# Supplementary Note: Substitutions in a 65-residue minibinder against a bacterial threonylcarbamoyl-AMP synthase

The target was a bacterial threonylcarbamoyl-AMP synthase, an enzyme that takes part in a universal tRNA modification; the sequence used may be a single domain of it. No experiment was done: structures and effects on binding alike are a model's predictions.

Target sequence: MISRHTLRRATGVLAAGGVIAYPTEGVFGLGCLPGNAAAVQRILEMKNRNSNLGFILVASSIDQLLPYIGQLGDKPLARLLAREKLPVTWVVAASAEAPRWITGDRDTIAVRISRHPIVRALCEAADSALVSTSANISGRPPASSRLAVQRMFGGLVDMITPGETGGLGGPTELRDADTGKLLRAGPKK

The site combined greasy and acidic surface. One target helix offered I62, D63 and L66, and a second offered D74, L77, A78 and L81. The loop between them ran from I69 to G73, while S61, E97 and D127 lay in other loops.

Starting binder: MEFFSPNFPLSDEDEELLEKVYKYLKHRPGVPRFFPILFRELPPEEAMRIFRRILRRFERRRARQ

A model of the two together, with the target as the first chain:
């Protein structure tokens, strides 16, 4: 799927404070290491996005999220760990140490443990969660192919990984982890 | 182990690992609940892989100090 060479290149870009485009469950995302404020700022500018909105973090395992999430009750933790048929992004309490450029104006953070093989490989190789936001300029449809990403962001990102989206057909649904309440609908099943 | 009573057997090596992870996490609120919830929600082998990753992450942080 993704070669060791490509993973080493991607992690080198991330470690240097770069921005990558990579496929996720439904759309291509733009991402960087969560601690890199300058990289996050580049993403905000590429997308013309308000910094108050915050970002999603994707991870391959919960240990990568521990620096960013606050105390969770039993239900939010169980929901975050659950193996859902369709992917869900969970809004959970944020750690006091979570960077404001990730949380925006909220005291919560949106997180997902992804089963997409390329997302997992990137997170494992970087040994870190990654920032994830749809590859679109605000108000426009997000890119669902590598070609669309290249057309929209090819001169702006430092790397576009190979691979295809997971076929979800759009961004994941977003839910409150404490209540289960739907906050943003996902694609039709 | 006094912080967590599993209802399944653990090897001596796995118990030692969990005790090390507990020592690193014990100051965070809710830590005793984290252990049984992971084993409840995940297969034991997956939960143990997560605990190994947690330990590795803390040990790397210490090495950088």
């Amino acid at each position: 799927m993704i070669s060791r060479h490509t993973l080493r290149r991607a992690t080198g870009v991330l470690a240097a404070g770069g921005v990558i485009a990579y496929p996720t469950e439904g759309v291509f995302g733009l991402g960087c290491l969560p601690g890199n404020a300058a990289a996050v700022q580049r993403i905000l500018e590429m997308k013309n996005r308000n910094s108050n909105l915050g970002f999603i973090l994707v991870a391959s395992s919960i240990d990568q999220l521990l620096p960013y999430i606050g105390q969770l009750g039993d239900k939010p933790l169980a929901r975050l760990l659950a193996r859902e048929k369709l992917p869900v992004t969970w809004v959970v309490a944020a750690s006091a140490e979570a960077p404001r450029w990730i949380t925006g104006d909220r005291d919560t953070i949106a997180v997902r443990i992804s089963r997409h093989p390329i997302v997992r490989a990137l997170c494992e190789a970087a040994d870190s969660a990654l920032v994830s936001t749809s590859a679109n300029i605000s108000g426009r449809p997000p890119a669902s192919s590598r070609l669309a990403v290249q057309r929209m962001f090819g001169g702006l990102v430092d790397m576009i990984t190979p691979g295809e989206t997971g076929g979800l057909g759009g961004p994941t649904e977003l839910r409150d982890a404490d209540t289960g309440k739907l906050l943003r609908a996902g694609p039709k099943k | 182990m006094e912080f967590f009573s599993p209802n399944f057997p653990l090897s001596d090596e796995d118990e030692e690992l969990l005790e090390k992870v507990y020592k690193y996490l014990k100051h965070r609120p809710g830590v005793p609940r984290f252990f049984p919830i992971l084993f409840r929600e995940l297969p034991p082998e997956e939960a143990m892989r997560i605990f190994r990753r947690i330990l590795r992450r803390f040990e790397r942080r210490r090495a950088r100090q």

This binder used a loop (R28, P29) and two helices. On helix 2, F34, I37, L38 and E41 packed against the target's second helix, with F34 also reaching L66, and R33 formed a salt bridge with D74. On helix 3, I50 and I54 packed near I62, D63 and L66, while R57 and R60 paired with target acids.

## 1. Position 41

The first candidate carried E to V at position 41, on helix 2, where the glutamate had packed on the target's A78 and L81. Predicted binding was weaker, and the starting design remained the running best. The model could not place the variant reliably, so its new contacts are unknown. Valine is shorter and uncharged, which may have cost cover over this patch.

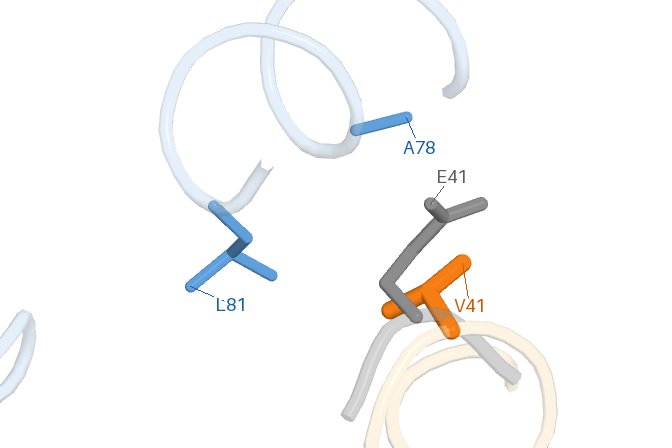
E to V at position 41, laid onto the earlier design's pose, with target residues A78 and L81; the old side chain is gray, the new one orange and the target blue. Here and below, any dashes link polar atoms that lie close in one sampled model; the text goes by what most predictions agree on, which may be fewer bonds.

## 2. Positions 17 and 37

This candidate combined L to T at position 17, on helix 1 away from the target, with I to V at position 37, on helix 2, where isoleucine had packed on the target's D74 and L77. Predicted affinity rose, and both substitutions were carried forward. V37 kept those two contacts and added A78. Elsewhere, R53 gained a salt bridge with D127, while E46 lost its own with R83. The slimmer valine may have fitted closer to the helix, but the pair was not separated.

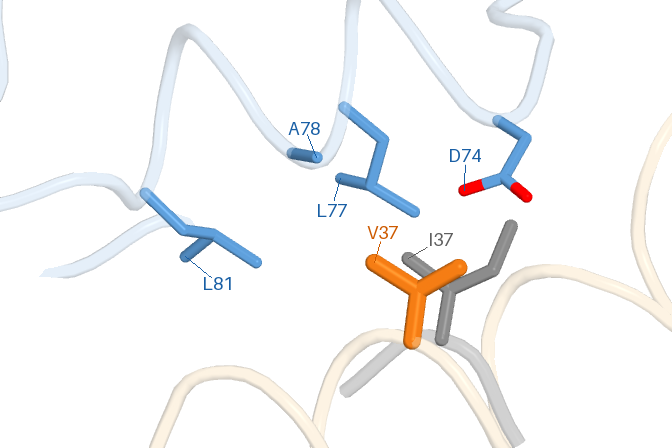
I to V at position 37, with target residues D74, L77, A78 and L81.

## 3. Position 30

Here the only substitution was G to Y at position 30, in the loop before helix 2, where glycine had made only marginal contact with the target's L72. The candidate was expected to be a stronger binder and became the running best. Y30 packed on L66 and I69, P29 reached G70, and R53 hydrogen-bonded to S61. Some contacts were lost in exchange, including that of F34 with L77. The likely reason is that a large aromatic side chain covered greasy surface that glycine, having no side chain, left open.

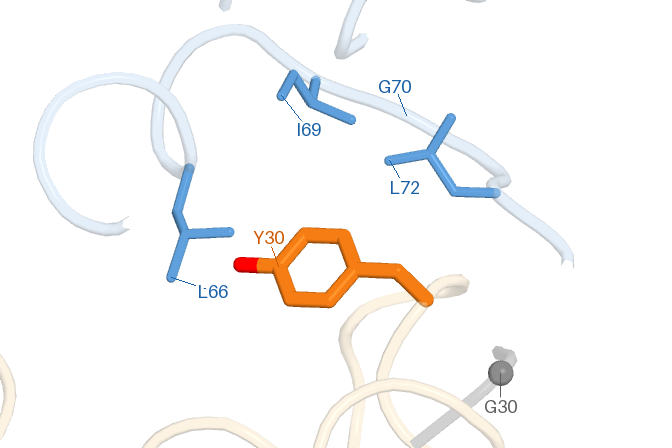
G to Y at position 30, with target residues L66, I69, G70 and L72.

## 4. Positions 30, 33, 38 and 40

Four substitutions came together: Y to F at position 30, R to V at 33, L to A at 38 and R to A at 40. Y30 had packed on the target's L66 and I69, and L38 on L81; R33 and R40 had both formed salt bridges with D74. The set was predicted to destabilize the complex severely, and the running best stood. F30 kept L66 but lost I69, V33 still packed on D74, A38 hardly reached L81, and A40 made no steady contact. Removing both positive charges near D74 probably hurt, though the four effects cannot be told apart.

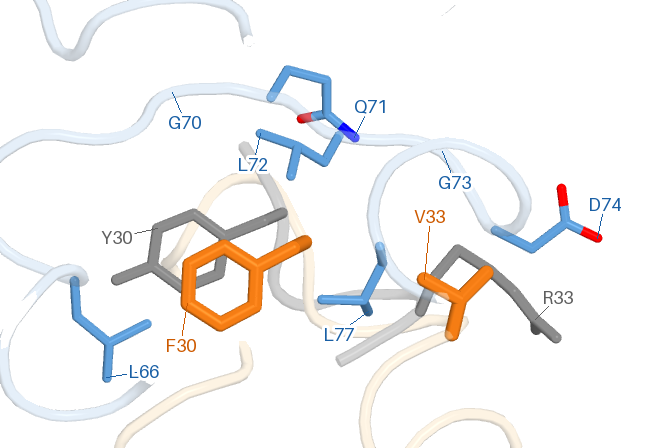
Y to F at position 30 and R to V at position 33, with target residues L66, G70, Q71, L72, G73, D74 and L77.

## 5. Positions 28, 41, 42 and 57

The next set was R to Y at position 28, E to D at 41, L to Q at 42 and R to V at 57. R28 had formed a salt bridge with the target's E97, and R57 with D63 and D127; E41 had packed on A78 and L81, and L42 had only grazed L81. Predicted binding was far weaker, so none was kept. No dependable pose emerged to show new contacts. Two arginines facing acidic residues had been replaced by uncharged side chains, a plausible but unisolated cause.

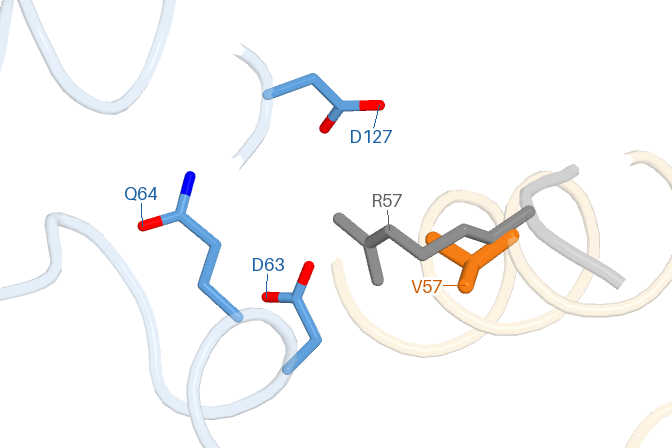
R to V at position 57, laid onto the earlier design's pose, with target residues D63, Q64 and D127.

## 6. Positions 28, 34, 53 and 57

This candidate carried R to G at position 28, F to Q at 34, R to L at 53 and R to Q at 57. R28 had paired with the target's E97, and R57 with D63 and D127. R53 had formed a salt bridge with D63 and a hydrogen bond to S61, and F34 had packed on I62 and L66. Predicted affinity fell steeply, and the running best was unchanged. The new interface could not be modelled with confidence. Three positive charges had left an acidic region and a polar side chain had replaced an aromatic one; either could have contributed.

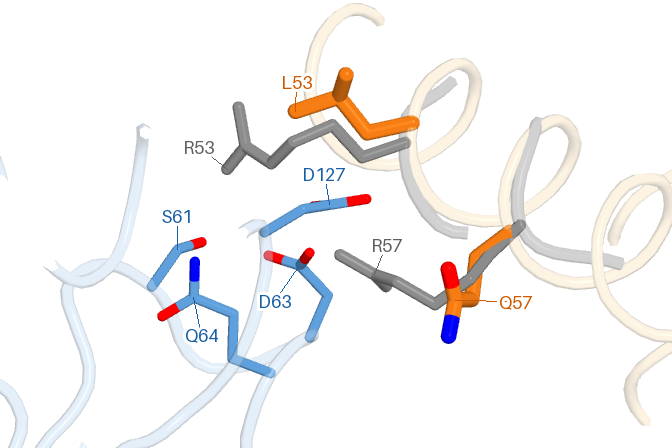
R to Q at position 57 and R to L at position 53, laid onto the earlier design's pose, with target residues S61, D63, Q64 and D127.

## 7. Positions 50 and 62

I to T at position 50 was paired with R to A at position 62, both on helix 3. I50 had packed on the target's I62 and D63, whereas R62 had made no steady contact. The candidate was expected to be a much weaker binder and was set aside. T50 made only slight contact with I62. Y30 also lost I69 and R40 its salt bridge with D74, although F34 regained L77. Threonine is smaller and more polar than isoleucine, which may explain the poorer cover, but the pair was not split.

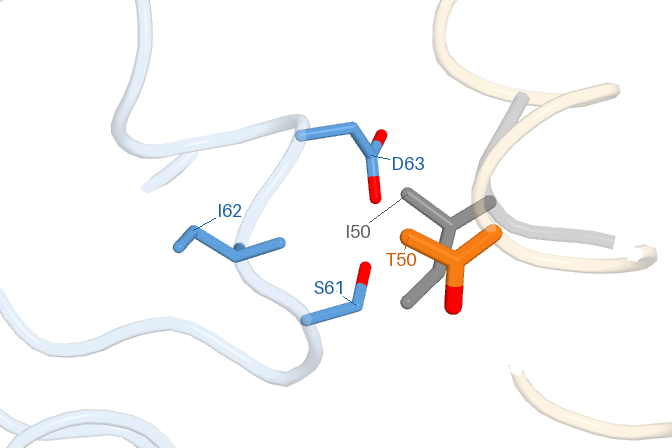
I to T at position 50, with target residues S61, I62 and D63.

## 8. Positions 29 and 34

P to I at position 29 came with F to L at position 34. P29 had packed on the target's G70 and Q71, with a backbone hydrogen bond to Q71; F34 had packed on I62 and L66. The pair was predicted to destabilize the complex strongly, and the running best held. I29 retained only a faint contact with Q71, and L34 only a faint one with L77. Y30 also lost I69, and I50 lost D63. Leucine lacks phenylalanine's broad ring, which may account for part of the loss.

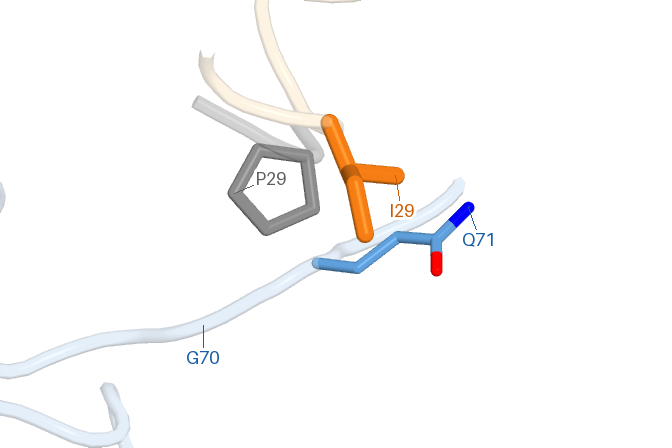
P to I at position 29, with target residues G70 and Q71.

## 9. Positions 41 and 50

E to V at position 41 was joined by I to T at position 50. E41 had packed on the target's A78 and L81, and I50 on I62 and D63. Predicted binding was much weaker, and neither substitution was adopted. The model settled on no reliable arrangement, so the contacts offer no direct explanation. Both new side chains were smaller, which may have thinned the packing on two separate helices.

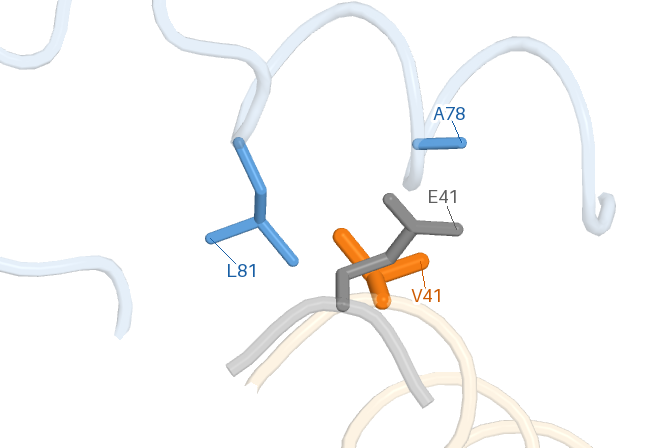
E to V at position 41, with target residues A78 and L81.

## 10. Positions 41 and 57

Two lysines were introduced: E to K at position 41 and R to K at position 57. E41 had packed on the target's A78 and L81, while R57 had formed salt bridges with D63 and D127. Predicted affinity dropped sharply, leaving the running best in place. Again the pose was too uncertain to read. Lysine preserved the positive charge at 57 but reversed the charge at 41, and the contacts do not show which change mattered.

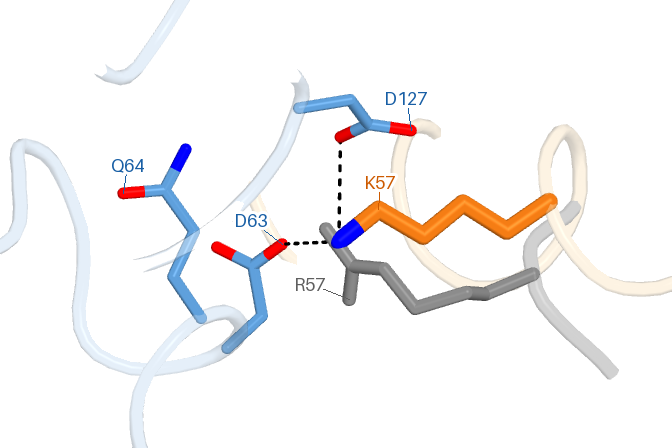
R to K at position 57, with target residues D63, Q64 and D127.

## 11. Position 41

This candidate tested E to V at position 41 by itself on the running best, where E41 still packed on the target's A78 and L81. It was expected to be a far weaker binder and was not carried forward. V41 packed on D74 and A78 but lost L81, and the whole binder shifted. P29 lost G70 and Q71, and Y30 lost I69, despite new contacts from R33, L38 and L42. The shorter, uncharged valine was apparently no substitute for glutamate here.

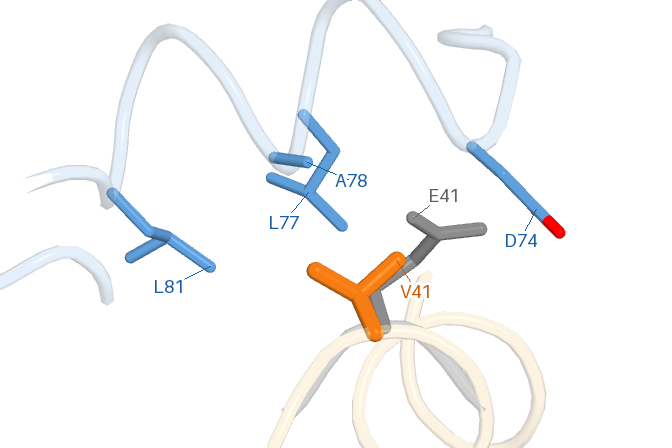
E to V at position 41, with the old binder laid onto the new pose and target residues D74, L77, A78 and L81.

## 12. Positions 28, 34, 37 and 53

The set comprised R to V at position 28, F to L at 34, V to L at 37 and R to Q at 53. R28 had paired with the target's E97, and R53 with D63 and S61; F34 had packed on I62 and L66, and V37 on D74 and L77. The complex was predicted to be severely destabilized, and the running best survived. No trustworthy new contacts were available. The loss of two positive charges near acidic residues is one likely contributor among four changes.

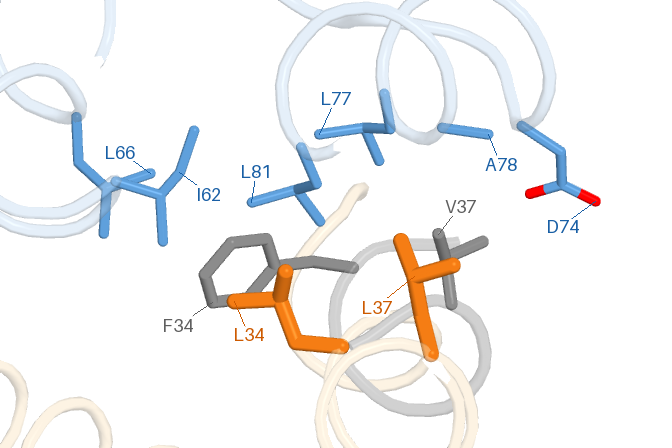
V to L at position 37 and F to L at position 34, with target residues I62, L66, D74, L77, A78 and L81.

## 13. Positions 41 and 57

Methionine replaced both residues: E to M at position 41 and R to M at position 57. E41 had packed on the target's A78 and L81, and R57 had bridged to D63 and D127. Predicted binding weakened greatly, so the pair was dropped. M41 kept both contacts and added A82, while M57 packed on L66 instead of pairing with the acids. Y30 lost L66 and I69. Uncharged methionine cannot form a salt bridge, which probably mattered at 57, though the pair was not separated.

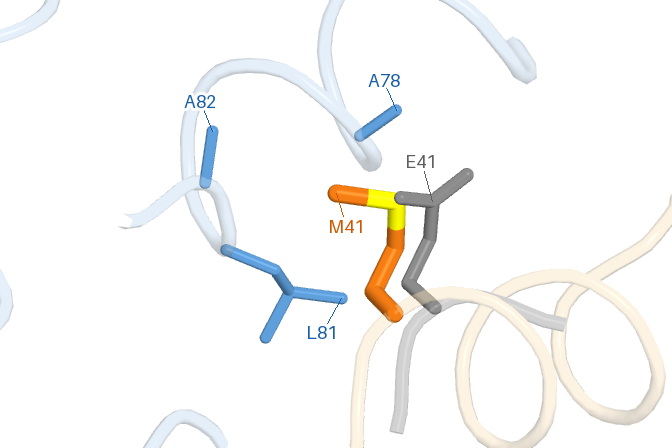
E to M at position 41, with target residues A78, L81 and A82.

## 14. Positions 30 and 57

Y to N at position 30 accompanied R to E at position 57. Y30 had packed on the target's L66 and I69, and R57 had formed salt bridges with D63 and D127. Predicted affinity plunged, and the running best stayed put. No firm pose was obtained. A negative glutamate facing two negative target residues would be expected to repel them, while asparagine offers less greasy surface than tyrosine; their shares are unknown.

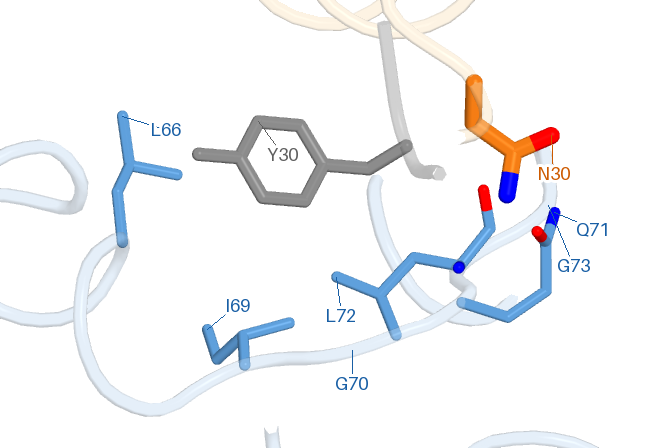
Y to N at position 30, laid onto the earlier design's pose, with target residues L66, I69, G70, Q71, L72 and G73.

## 15. Positions 4, 31, 33 and 49

Here the substitutions were F to L at position 4, V to M at 31, R to F at 33 and R to E at 49. Only R33 had touched the target, packing on D74 and forming a salt bridge with it. The candidate was predicted to stabilize the complex, and all four substitutions entered the running best. F33 packed on G73 and D74, V37 regained A78, and E41 lost L81. R40 still supplied a salt bridge to D74, so the aromatic ring may have added surface without leaving that acid unpaired. The gain belongs to the set, not demonstrably to F33.

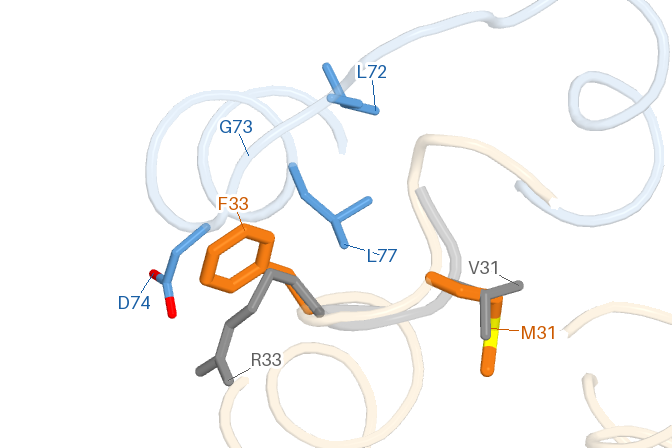
R to F at position 33 and V to M at position 31, with target residues L72, G73, D74 and L77.

## 16. Positions 35 and 38

F to I at position 35 was combined with L to I at position 38, both on helix 2. F35 had made no steady target contact, whereas L38 had packed on L81. The candidate was expected to be a much weaker binder, and the running best persisted. I38 still packed on L81, and E41 regained it. However, P29 lost G70 and its backbone hydrogen bond to Q71, and Y30 lost L66. The contacts do not explain how these two changes disturbed the distant loop.

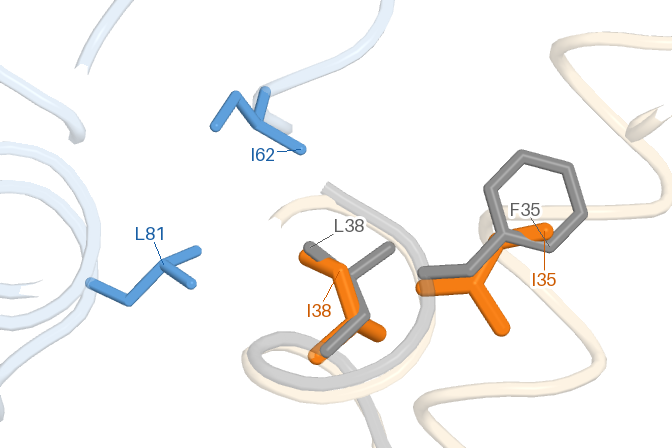
L to I at position 38 and F to I at position 35, with target residues I62 and L81.

## 17. Positions 33, 50, 53 and 57

This set contained F to M at position 33, I to L at 50, R to M at 53 and R to Y at 57. F33 had packed on the target's G73 and D74, and I50 on I62 and D63. R53 had contacted S61 and D63, and R57 had paired with D63 and D127. Predicted binding collapsed, and nothing was carried forward. The pose was not dependable enough to give new contacts. Losing two positive charges beside D63 was probably costly, although the set does not isolate it.

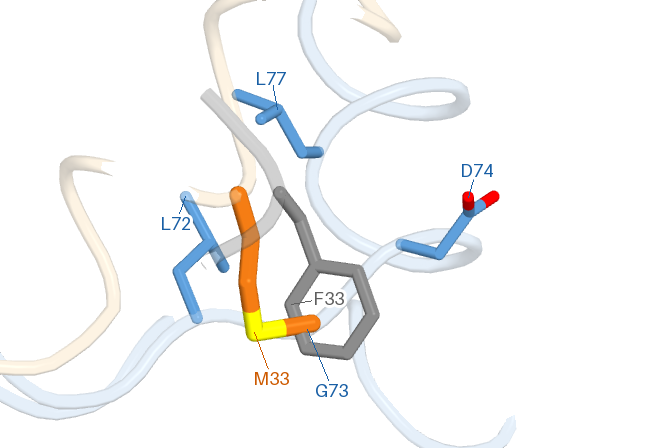
F to M at position 33, laid onto the earlier design's pose, with target residues L72, G73, D74 and L77.

## 18. Positions 26 and 41

K to A at position 26, on helix 1 with no steady target contact, was paired with E to V at position 41, where glutamate now packed on the target's A78 alone. The pair was predicted to destabilize the complex markedly, and the running best was retained. V41 packed on D74, L77 and A78, yet the binder shifted and P29 lost G70 and Q71, including its backbone hydrogen bond. More contact at 41 thus did not offset the disturbed loop, though K26 cannot be excluded as a factor.

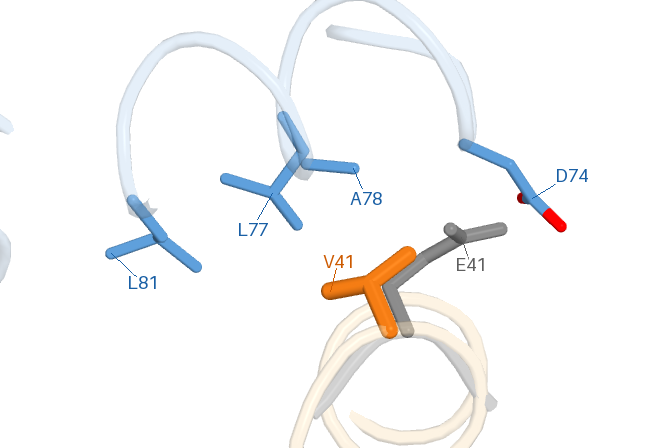
E to V at position 41, with the old binder laid onto the new pose and target residues D74, L77, A78 and L81.

## The overall best design

The best design was the one reached at candidate 15. It combined L17T, I37V, G30Y, F4L, V31M, R33F and R49E, and its predicted binding was far stronger than that of the starting binder.

Final sequence: MEFLSPNFPLSDEDEETLEKVYKYLKHRPYMPFFFPVLFRELPPEEAMEIFRRILRRFERRRARQ

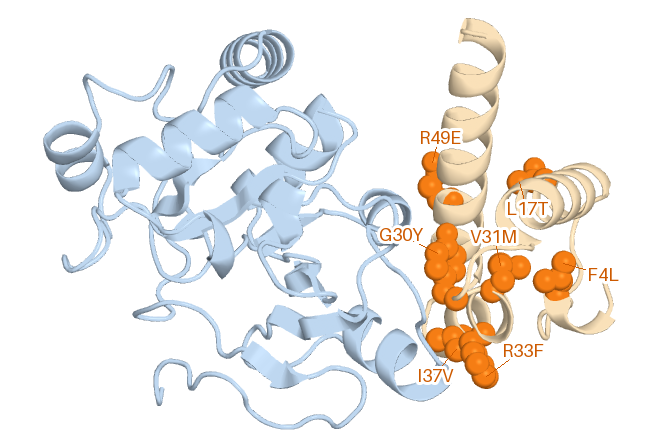
The whole final complex, with the target pale blue, the binder pale orange and the side chains that differ from the start shown as orange spheres.

## What this target wants from a binder

The predictions favored positive charge opposite the target's acids. In the final model, R28 paired with E97, R40 with D74, R53 with D63, R57 with D63 and D127, and R60 with D127. Every replacement tried at 28, 40, 53 or 57 accompanied a large predicted loss, but always alongside other changes. Even lysine at 57 failed, in company with a change at 41. R60 was never varied.

Between these charges, the predictions favored greasy side chains of suitable shape. Tyrosine at 30 had the clearest support, since it improved on glycine alone. Phenylalanine at 34, leucine at 38 and isoleucine at 50 were best left in place, although their replacements were tested only in combinations. Valine at 37 and phenylalanine at 33 arrived in improving sets, so their individual value remains unproven. P29 appeared to anchor the loop on G70 and Q71, and that contact was lost or reduced in several weaker candidates.

Glutamate at 41 was the firmest warning against judging by contact alone. Valine there was predicted to be worse on its own in two backgrounds, and aspartate, lysine and methionine appeared only in failing combinations. The predictions therefore favored keeping E41, avoiding the removal of arginines that face acids, and avoiding small or polar replacements on the greasy patches.